A nanobody against the Pseudomonas DUF4224 domain-containing protein

The nanobody covered a mostly helical surface of the Pseudomonas DUF4224 domain-containing protein, where nonpolar side chains lay among charged ones. None of these binders was made or assayed, so all structures and outcomes are predictions.

Target sequence: MIFLTEEELRAVSGKQKPSAQLRWLIAEKVPHMVGGDGKPKVLREKVLERLTGEQHTRPEPKLRLAS

Starting nanobody: QVQLVESGGGLVQAGDSLRLSCAASGRTFSDYHYGWFRQALGKEREFVAVIFRGVDLTYYTDSVKGRFTISRDNAKNTVYLQMNSLKPEDTAVYYCARIRAGTAIYRAYRHPGTYWGQGTQVTVSS

Structure prediction before any mutation:
Amino acid sequence: MIFLTEEELRAVSGKQKPSAQLRWLIAEKVPHMVGGDGKPKVLREKVLERLTGEQHTRPEPKLRLAS
Amino acid sequence: QVQLVESGGGLVQAGDSLRLSCAASGRTFSDYHYGWFRQALGKEREFVAVIFRGVDLTYYTDSVKGRFTISRDNAKNTVYLQMNSLKPEDTAVYYCARIRAGTAIYRAYRHPGTYWGQGTQVTVSS
């Protein structure tokens, strides 16, 4: 699991401020979290998949067999 | 104004390698993402690979992962696509694109801020 660094997120989004980066992530529908410092955290593969239009069907977890 | 000129295409056999080059004009080469797209006869232009501005970050469509490598040389204002283990399904016209940061890559082909080269033909015979 590799998160984008702050520098990488600035490069990919073209946004300098965390608030603008969050708005951009929401607009592009990229899965993300917000850290305790208010800064976005986004997985490298998730942002790259969303931006390129590549999607992967997630395998069904075994732990869900009884639901 | 920016101009992009692709070169290095040709006719090769399955299993061969080719290296495509994209020479970009202008003073702001390092400020942009660059991508390779391809269009096979009768098909829509599709994403192949991207290299992001200012960071060591690349991404590839699934069908070329492990075979193709995108790179850039900021001193020469040139983007490269090294294509190894070529297959007949890689046959297409390959286009270089300059892409603004923040553009969703899959929409780049319709975005007015995206600049395209004229393309170079790659043909892979079986």

Numbering runs sequentially along each chain, without an antibody scheme. In the starting model, the binder's CDR2 lay against target Glu7, Glu8, Ala11 and Val12 and reached across to Arg44, Leu48 and Thr52. CDR3 hydrogen-bonded to target Val12, Trp24 and Leu51, and binder Arg107 formed a salt bridge with target Glu28. Each round was built on and compared with the parent, the best design up to that point.

1. H33N changed a CDR1 histidine that grazed target Ala11 and Val12. The substitution was predicted to be harmless but brought no gain, so the parent stayed. Asn33 had no lasting contact with the target, suggesting that the histidine's light touch contributed little.

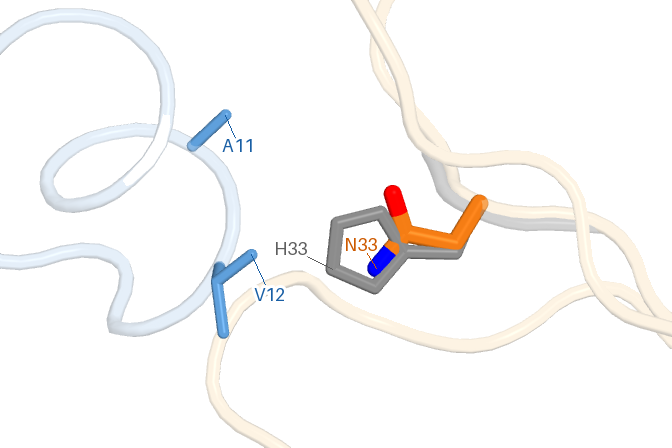
H33N beside target Ala11 and Val12, with the old side chain in gray, the new one in orange and target residues in blue. These views use one predicted model apiece and draw its polar contacts as dashes; some don't hold up in repeat predictions, and the text doesn't count them.

2. V55R + A104F replaced a CDR2 valine resting on target Glu7, Glu8 and Ala11, and a CDR3 alanine just reaching target Glu28 and Leu51. The pair was predicted to destabilize the complex and was dropped. No reliable binding arrangement emerged. Either larger side chain may have been hard to accommodate, despite the acidic neighbors available to arginine.

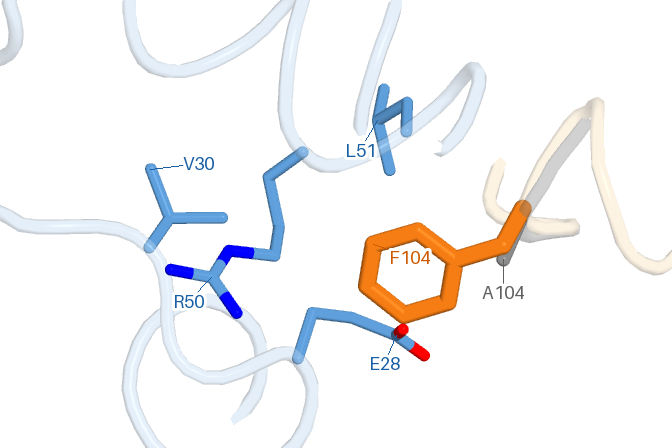
A104F overlaid on the parent's pose, with target Glu28, Val30, Arg50 and Leu51.

3. F52L + A101L altered the CDR2 phenylalanine lying against target Val12 and Leu48, and a CDR3 alanine skimming target Ala11 through Gly14. This was predicted to be harmful. The binder could not be placed with confidence; loss of the aromatic ring or crowding by Leu101 could have been responsible.

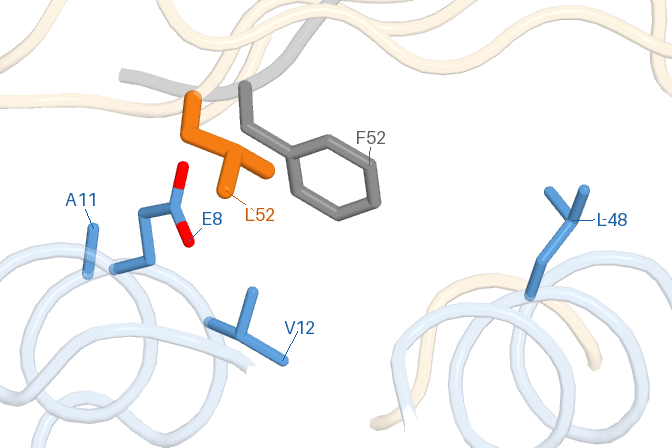
F52L with target Glu8, Ala11, Val12 and Leu48.

4. L57Y + G102Y + Y106V involved two loops. In CDR2, Leu57 leaned on target Arg44 and Leu48. In CDR3, the Gly102 backbone hydrogen-bonded to target Val12 and Trp24, while Tyr106 bonded to the backbone of target Leu51 and covered Leu51 through Gly53. The set was predicted to destabilize the complex severely, and its geometry was uncertain. A glycine held so close to the target plausibly left no room for a ring, though that substitution was not isolated.

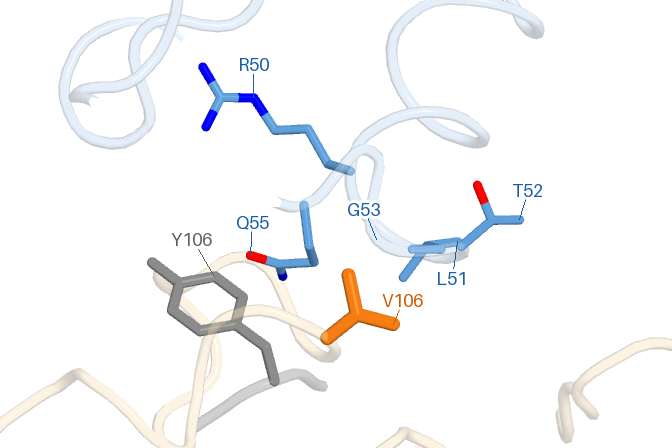
Y106V with target Arg50, Leu51, Thr52, Gly53 and Gln55.

5. F52R + L57W + Y59K changed the CDR2 residues surrounding target Leu48. Phe52 also touched target Val12, Leu57 met Arg44, and Tyr59 lay on Glu49, Thr52 and Glu54. Together they were predicted to be very harmful, and no dependable pose was found. Placing two charges and a bulky indole around a nonpolar patch probably spoiled the fit.

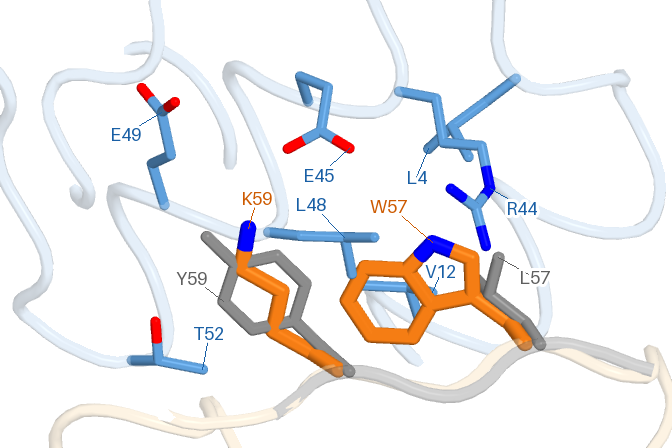
L57W and Y59K overlaid on the parent's pose, with target residues including Arg44, Glu45, Leu48 and Thr52.

6. Y106G removed the CDR3 ring that covered target Leu51, Thr52 and Gly53. Predicted stability was essentially unchanged, and the parent was retained. Gly106 lost that packing but kept the backbone hydrogen bond to target Leu51, so the main chain seemed to be the useful part of this residue.

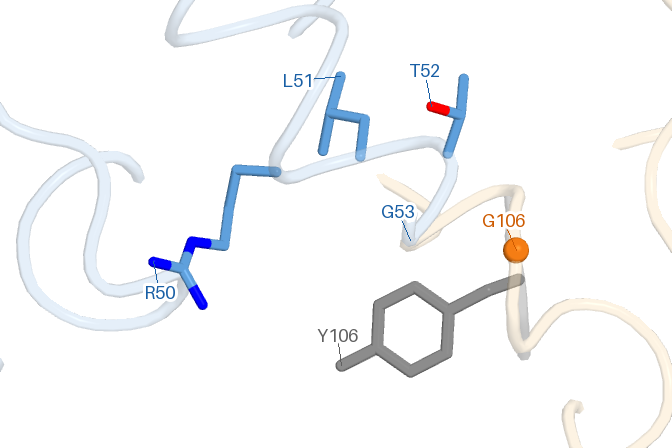
Y106G with target Arg50, Leu51, Thr52 and Gly53.

7. R53K + Y106G removed the same ring and also replaced a CDR2 arginine that brushed target Ala11. The pair was predicted to stabilize the complex and became the parent. Lys53 still only brushed Ala11, and Gly106 kept its bond to target Leu51. Since Y106G alone had been neutral, the gain pointed to lysine, at least in this combination, but the contacts did not explain it.

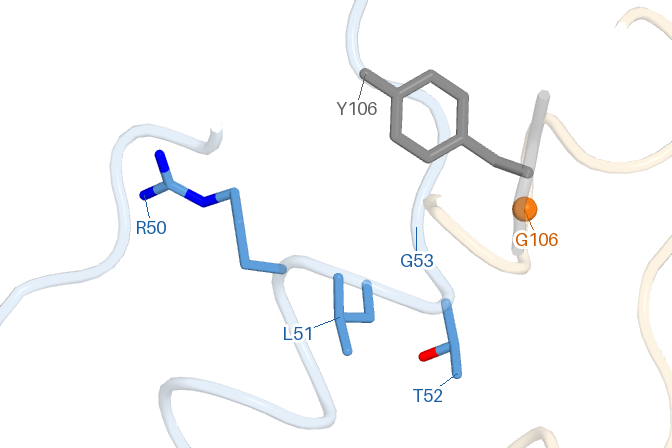
Y106G, shown with the target stretch from Arg50 to Gly53.

8. I105T changed a CDR3 isoleucine that sat against target Thr52 and shared a backbone hydrogen bond with Leu51. It was predicted to be harmful. The binder shifted, with Thr105 keeping that bond and adding another to the target's Leu51 backbone, but no longer packing against Thr52. The extra bond apparently did not repay the lost nonpolar contact.

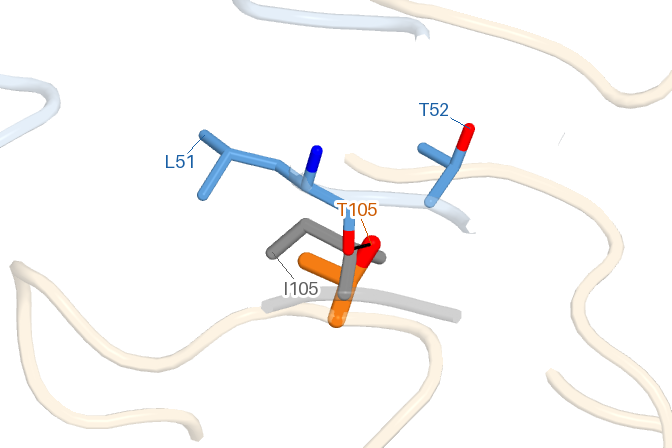
I105T with target Leu51 and Thr52.

9. K53R + Y59L reverted the CDR2 lysine near target Ala11 and replaced Tyr59, which in this parent hydrogen-bonded to target Glu45 and rested on Leu48 and Thr52. The combination was predicted to destabilize the complex. Leu59 met target Leu48, Leu51 and Thr52, but the pose moved, separating binder Phe52, Leu57 and Ile105 from target Leu48, Arg44 and Thr52, respectively. Those losses may have outweighed the new packing, and the reversion may have carried its own cost.

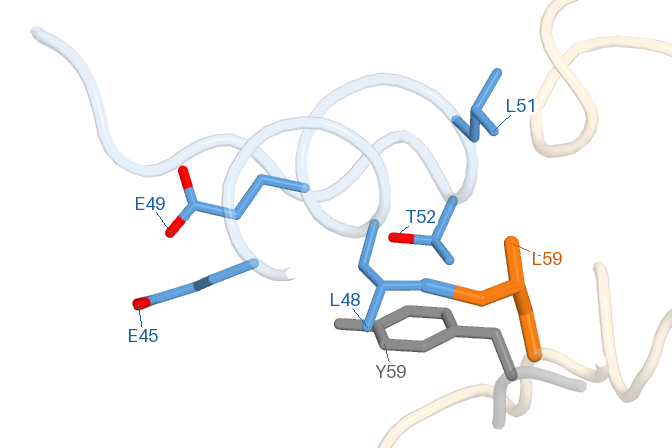
Y59L with target Glu45, Leu48, Glu49, Leu51 and Thr52.

10. Y109N exchanged a CDR3 tyrosine in marginal contact with target Glu54. The predicted effect was neutral, and the substitution was not kept. Asn109 made no persistent contact, consistent with a position at the edge of the interface.

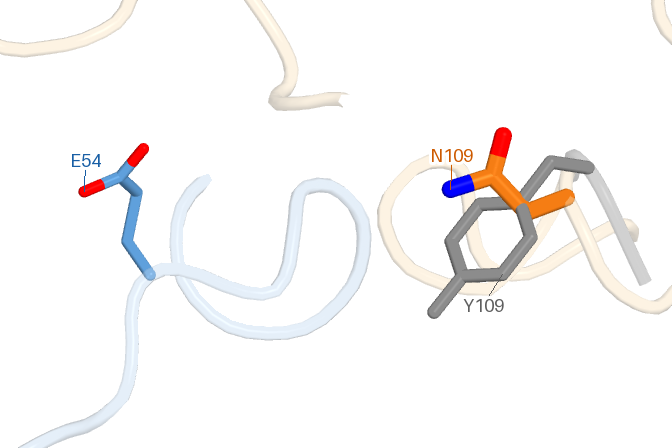
Y109N with target Glu54.

11. G54V added a side chain to a CDR2 glycine that just reached target Glu7. This substitution was predicted to be harmful. Val54 made only glancing contact with target Glu7 and Ala11, which did not account for the loss. Possibly the loop accommodated a β-branched, nonpolar residue poorly.

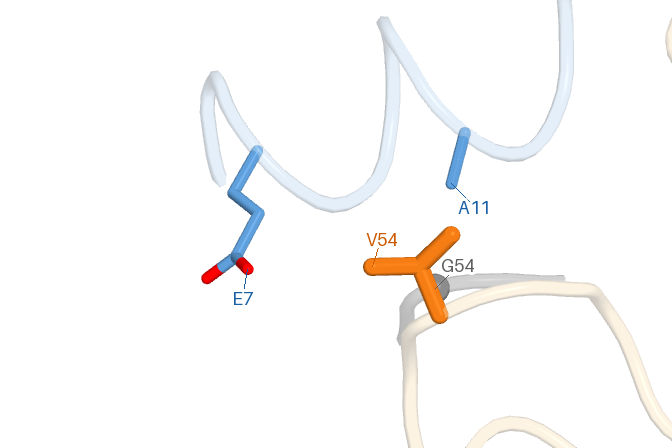
G54V with target Glu7 and Ala11, the parent overlaid on the new pose.

12. V55I + L57R + G102L altered binder Val55, on target Glu7, Glu8 and Ala11; Leu57, on Arg44 and Leu48; and Gly102, bonded to Val12 and Trp24. The trio was predicted to destabilize the complex greatly, leaving no trustworthy pose. Repulsion between Arg57 and target Arg44, or crowding by Leu102, could have contributed.

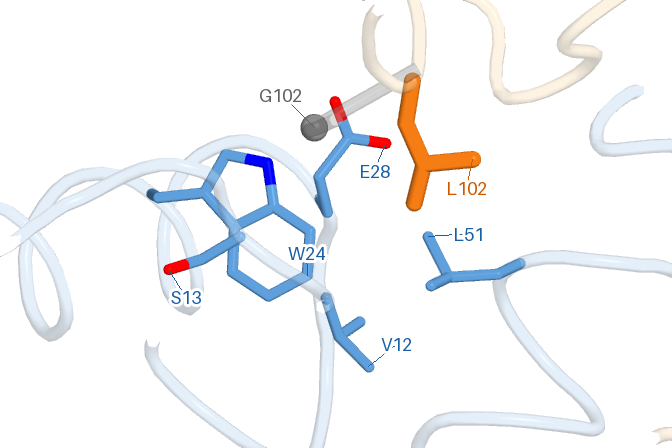
G102L overlaid on the parent's pose, with target Val12, Ser13, Trp24, Glu28 and Leu51.

13. D56E + L57Y + R110M changed CDR2 Asp56, which grazed target Glu8; Leu57, which lay on Arg44 and Leu48; and CDR3 Arg110, which had no regular partner on the target. The set was predicted to be very harmful, and the binder's placement was unresolved. Suspicion fell on losing Leu57, the only well-packed residue of the three, although it was never changed alone.

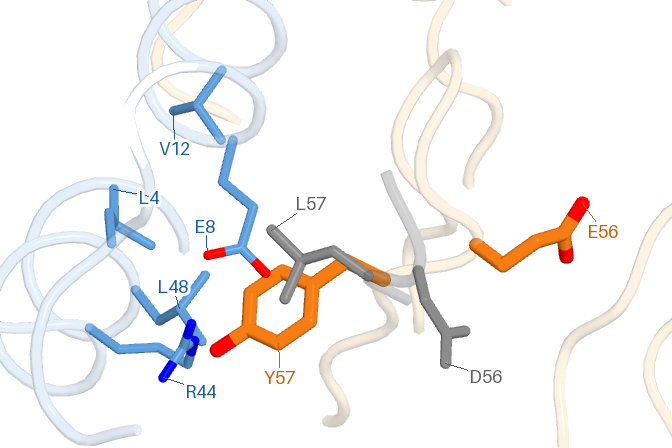
L57Y and D56E with target Leu4, Glu8, Val12, Arg44 and Leu48.

14. G54E put an acidic side chain on the CDR2 glycine near target Glu7. It was predicted to be harmless, with no advantage, and the parent stayed. Binder Glu54 scarcely engaged Glu7, so the like charges probably stayed apart. The position evidently did not require glycine.

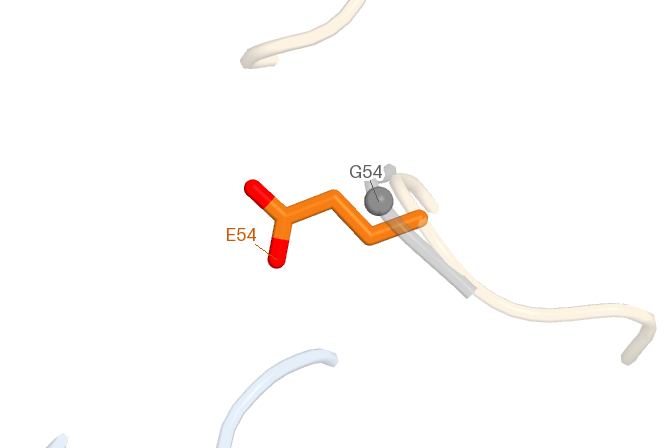
G54E, with no target residue near enough to be drawn.

15. Y59L + A104L + I105G spanned CDR2 and CDR3. Tyr59 bonded to target Glu45 and covered Leu48 and Thr52, Ala104 lightly touched target Glu28 and Leu51, and Ile105 bonded to target Leu51 and rested on Thr52. Predicted to stabilize the complex, the set became the parent. In a shifted pose, Leu59 met target Val47 and Leu48, Leu104 nestled among target Val12, Trp24, Val47 and Leu51, and Gly105 bonded backbone to backbone with target Arg50. Framework Phe47 gained target Leu48 and Leu51, and binder Leu57 gained Glu8, while binder Phe52 lost Leu48 and Gly106 lost its bond to Leu51. Filling a hydrophobic patch with Leu104 was a plausible reason, but the credit belonged to the set as a whole.

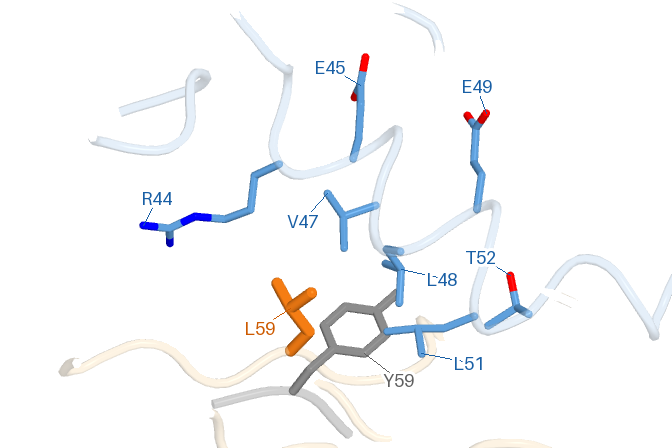
Y59L with target residues including Glu45, Val47, Leu48, Leu51 and Thr52.

16. A101P replaced the CDR3 alanine skimming target Ala11, Val12, Ser13 and Gly14. It was predicted to be helpful and was carried forward. Pro101 made the same faint contacts, so they offered no explanation. Proline may have stiffened the loop beside the hydrogen-bonding Gly102.

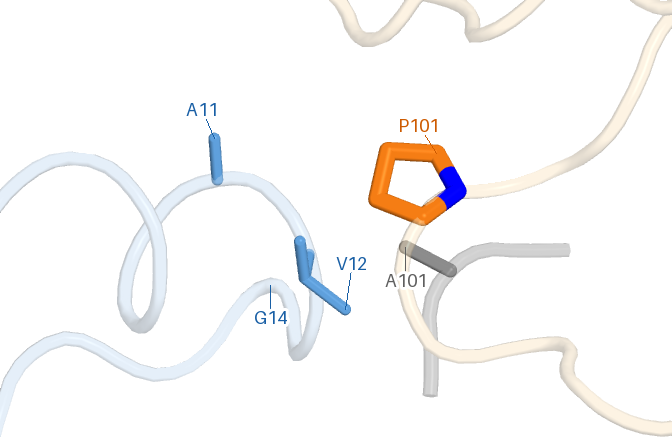
A101P with target Ala11, Val12 and Gly14.

The best design came from round 16 and carried R53K + Y59L + A101P + A104L + I105G + Y106G. It was predicted to form a far more stable complex than the starting nanobody, although confidence in its modelled interface was only moderate.

Final nanobody: QVQLVESGGGLVQAGDSLRLSCAASGRTFSDYHYGWFRQALGKEREFVAVIFKGVDLTLYTDSVKGRFTISRDNAKNTVYLQMNSLKPEDTAVYYCARIRPGTLGGRAYRHPGTYWGQGTQVTVSS

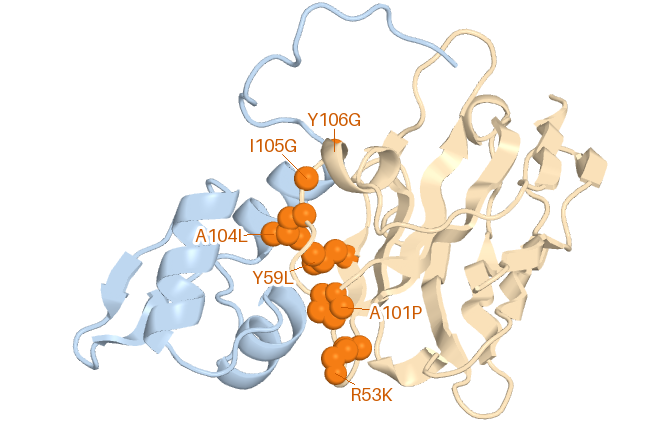
The whole final complex, with the target in pale blue, the binder in pale orange and side chains that differ from the start as orange spheres.

Overall, the predictions favored nonpolar side chains over the target's hydrophobic surface. In the final model, binder Leu104 covered target Trp24, Val47, Arg50 and Leu51, while binder Leu59 and Phe47 shared target Leu48 and Leu51. Leu59 was favored together with Leu104 and Gly105, but not when paired with the return to Arg53. The predictions also supported keeping aromatic Phe52 on target Val12, compact Val55 on Glu7, Glu8 and Ala11, and aliphatic Leu57 on Glu8 and Arg44, though these were varied only in combinations.

Elsewhere in CDR3, the predictions favored close backbone contact: Gly102, preceded by proline, bonded to target Val12 and Trp24, and Gly105 and Gly106 bonded to target Arg50. Lysine was preferred at binder position 53, while positions 33 and 109 tolerated asparagine. The models disfavored valine at 54, threonine at 105, and every combination that put a bulky residue at 102 or an aromatic or charged one at 57.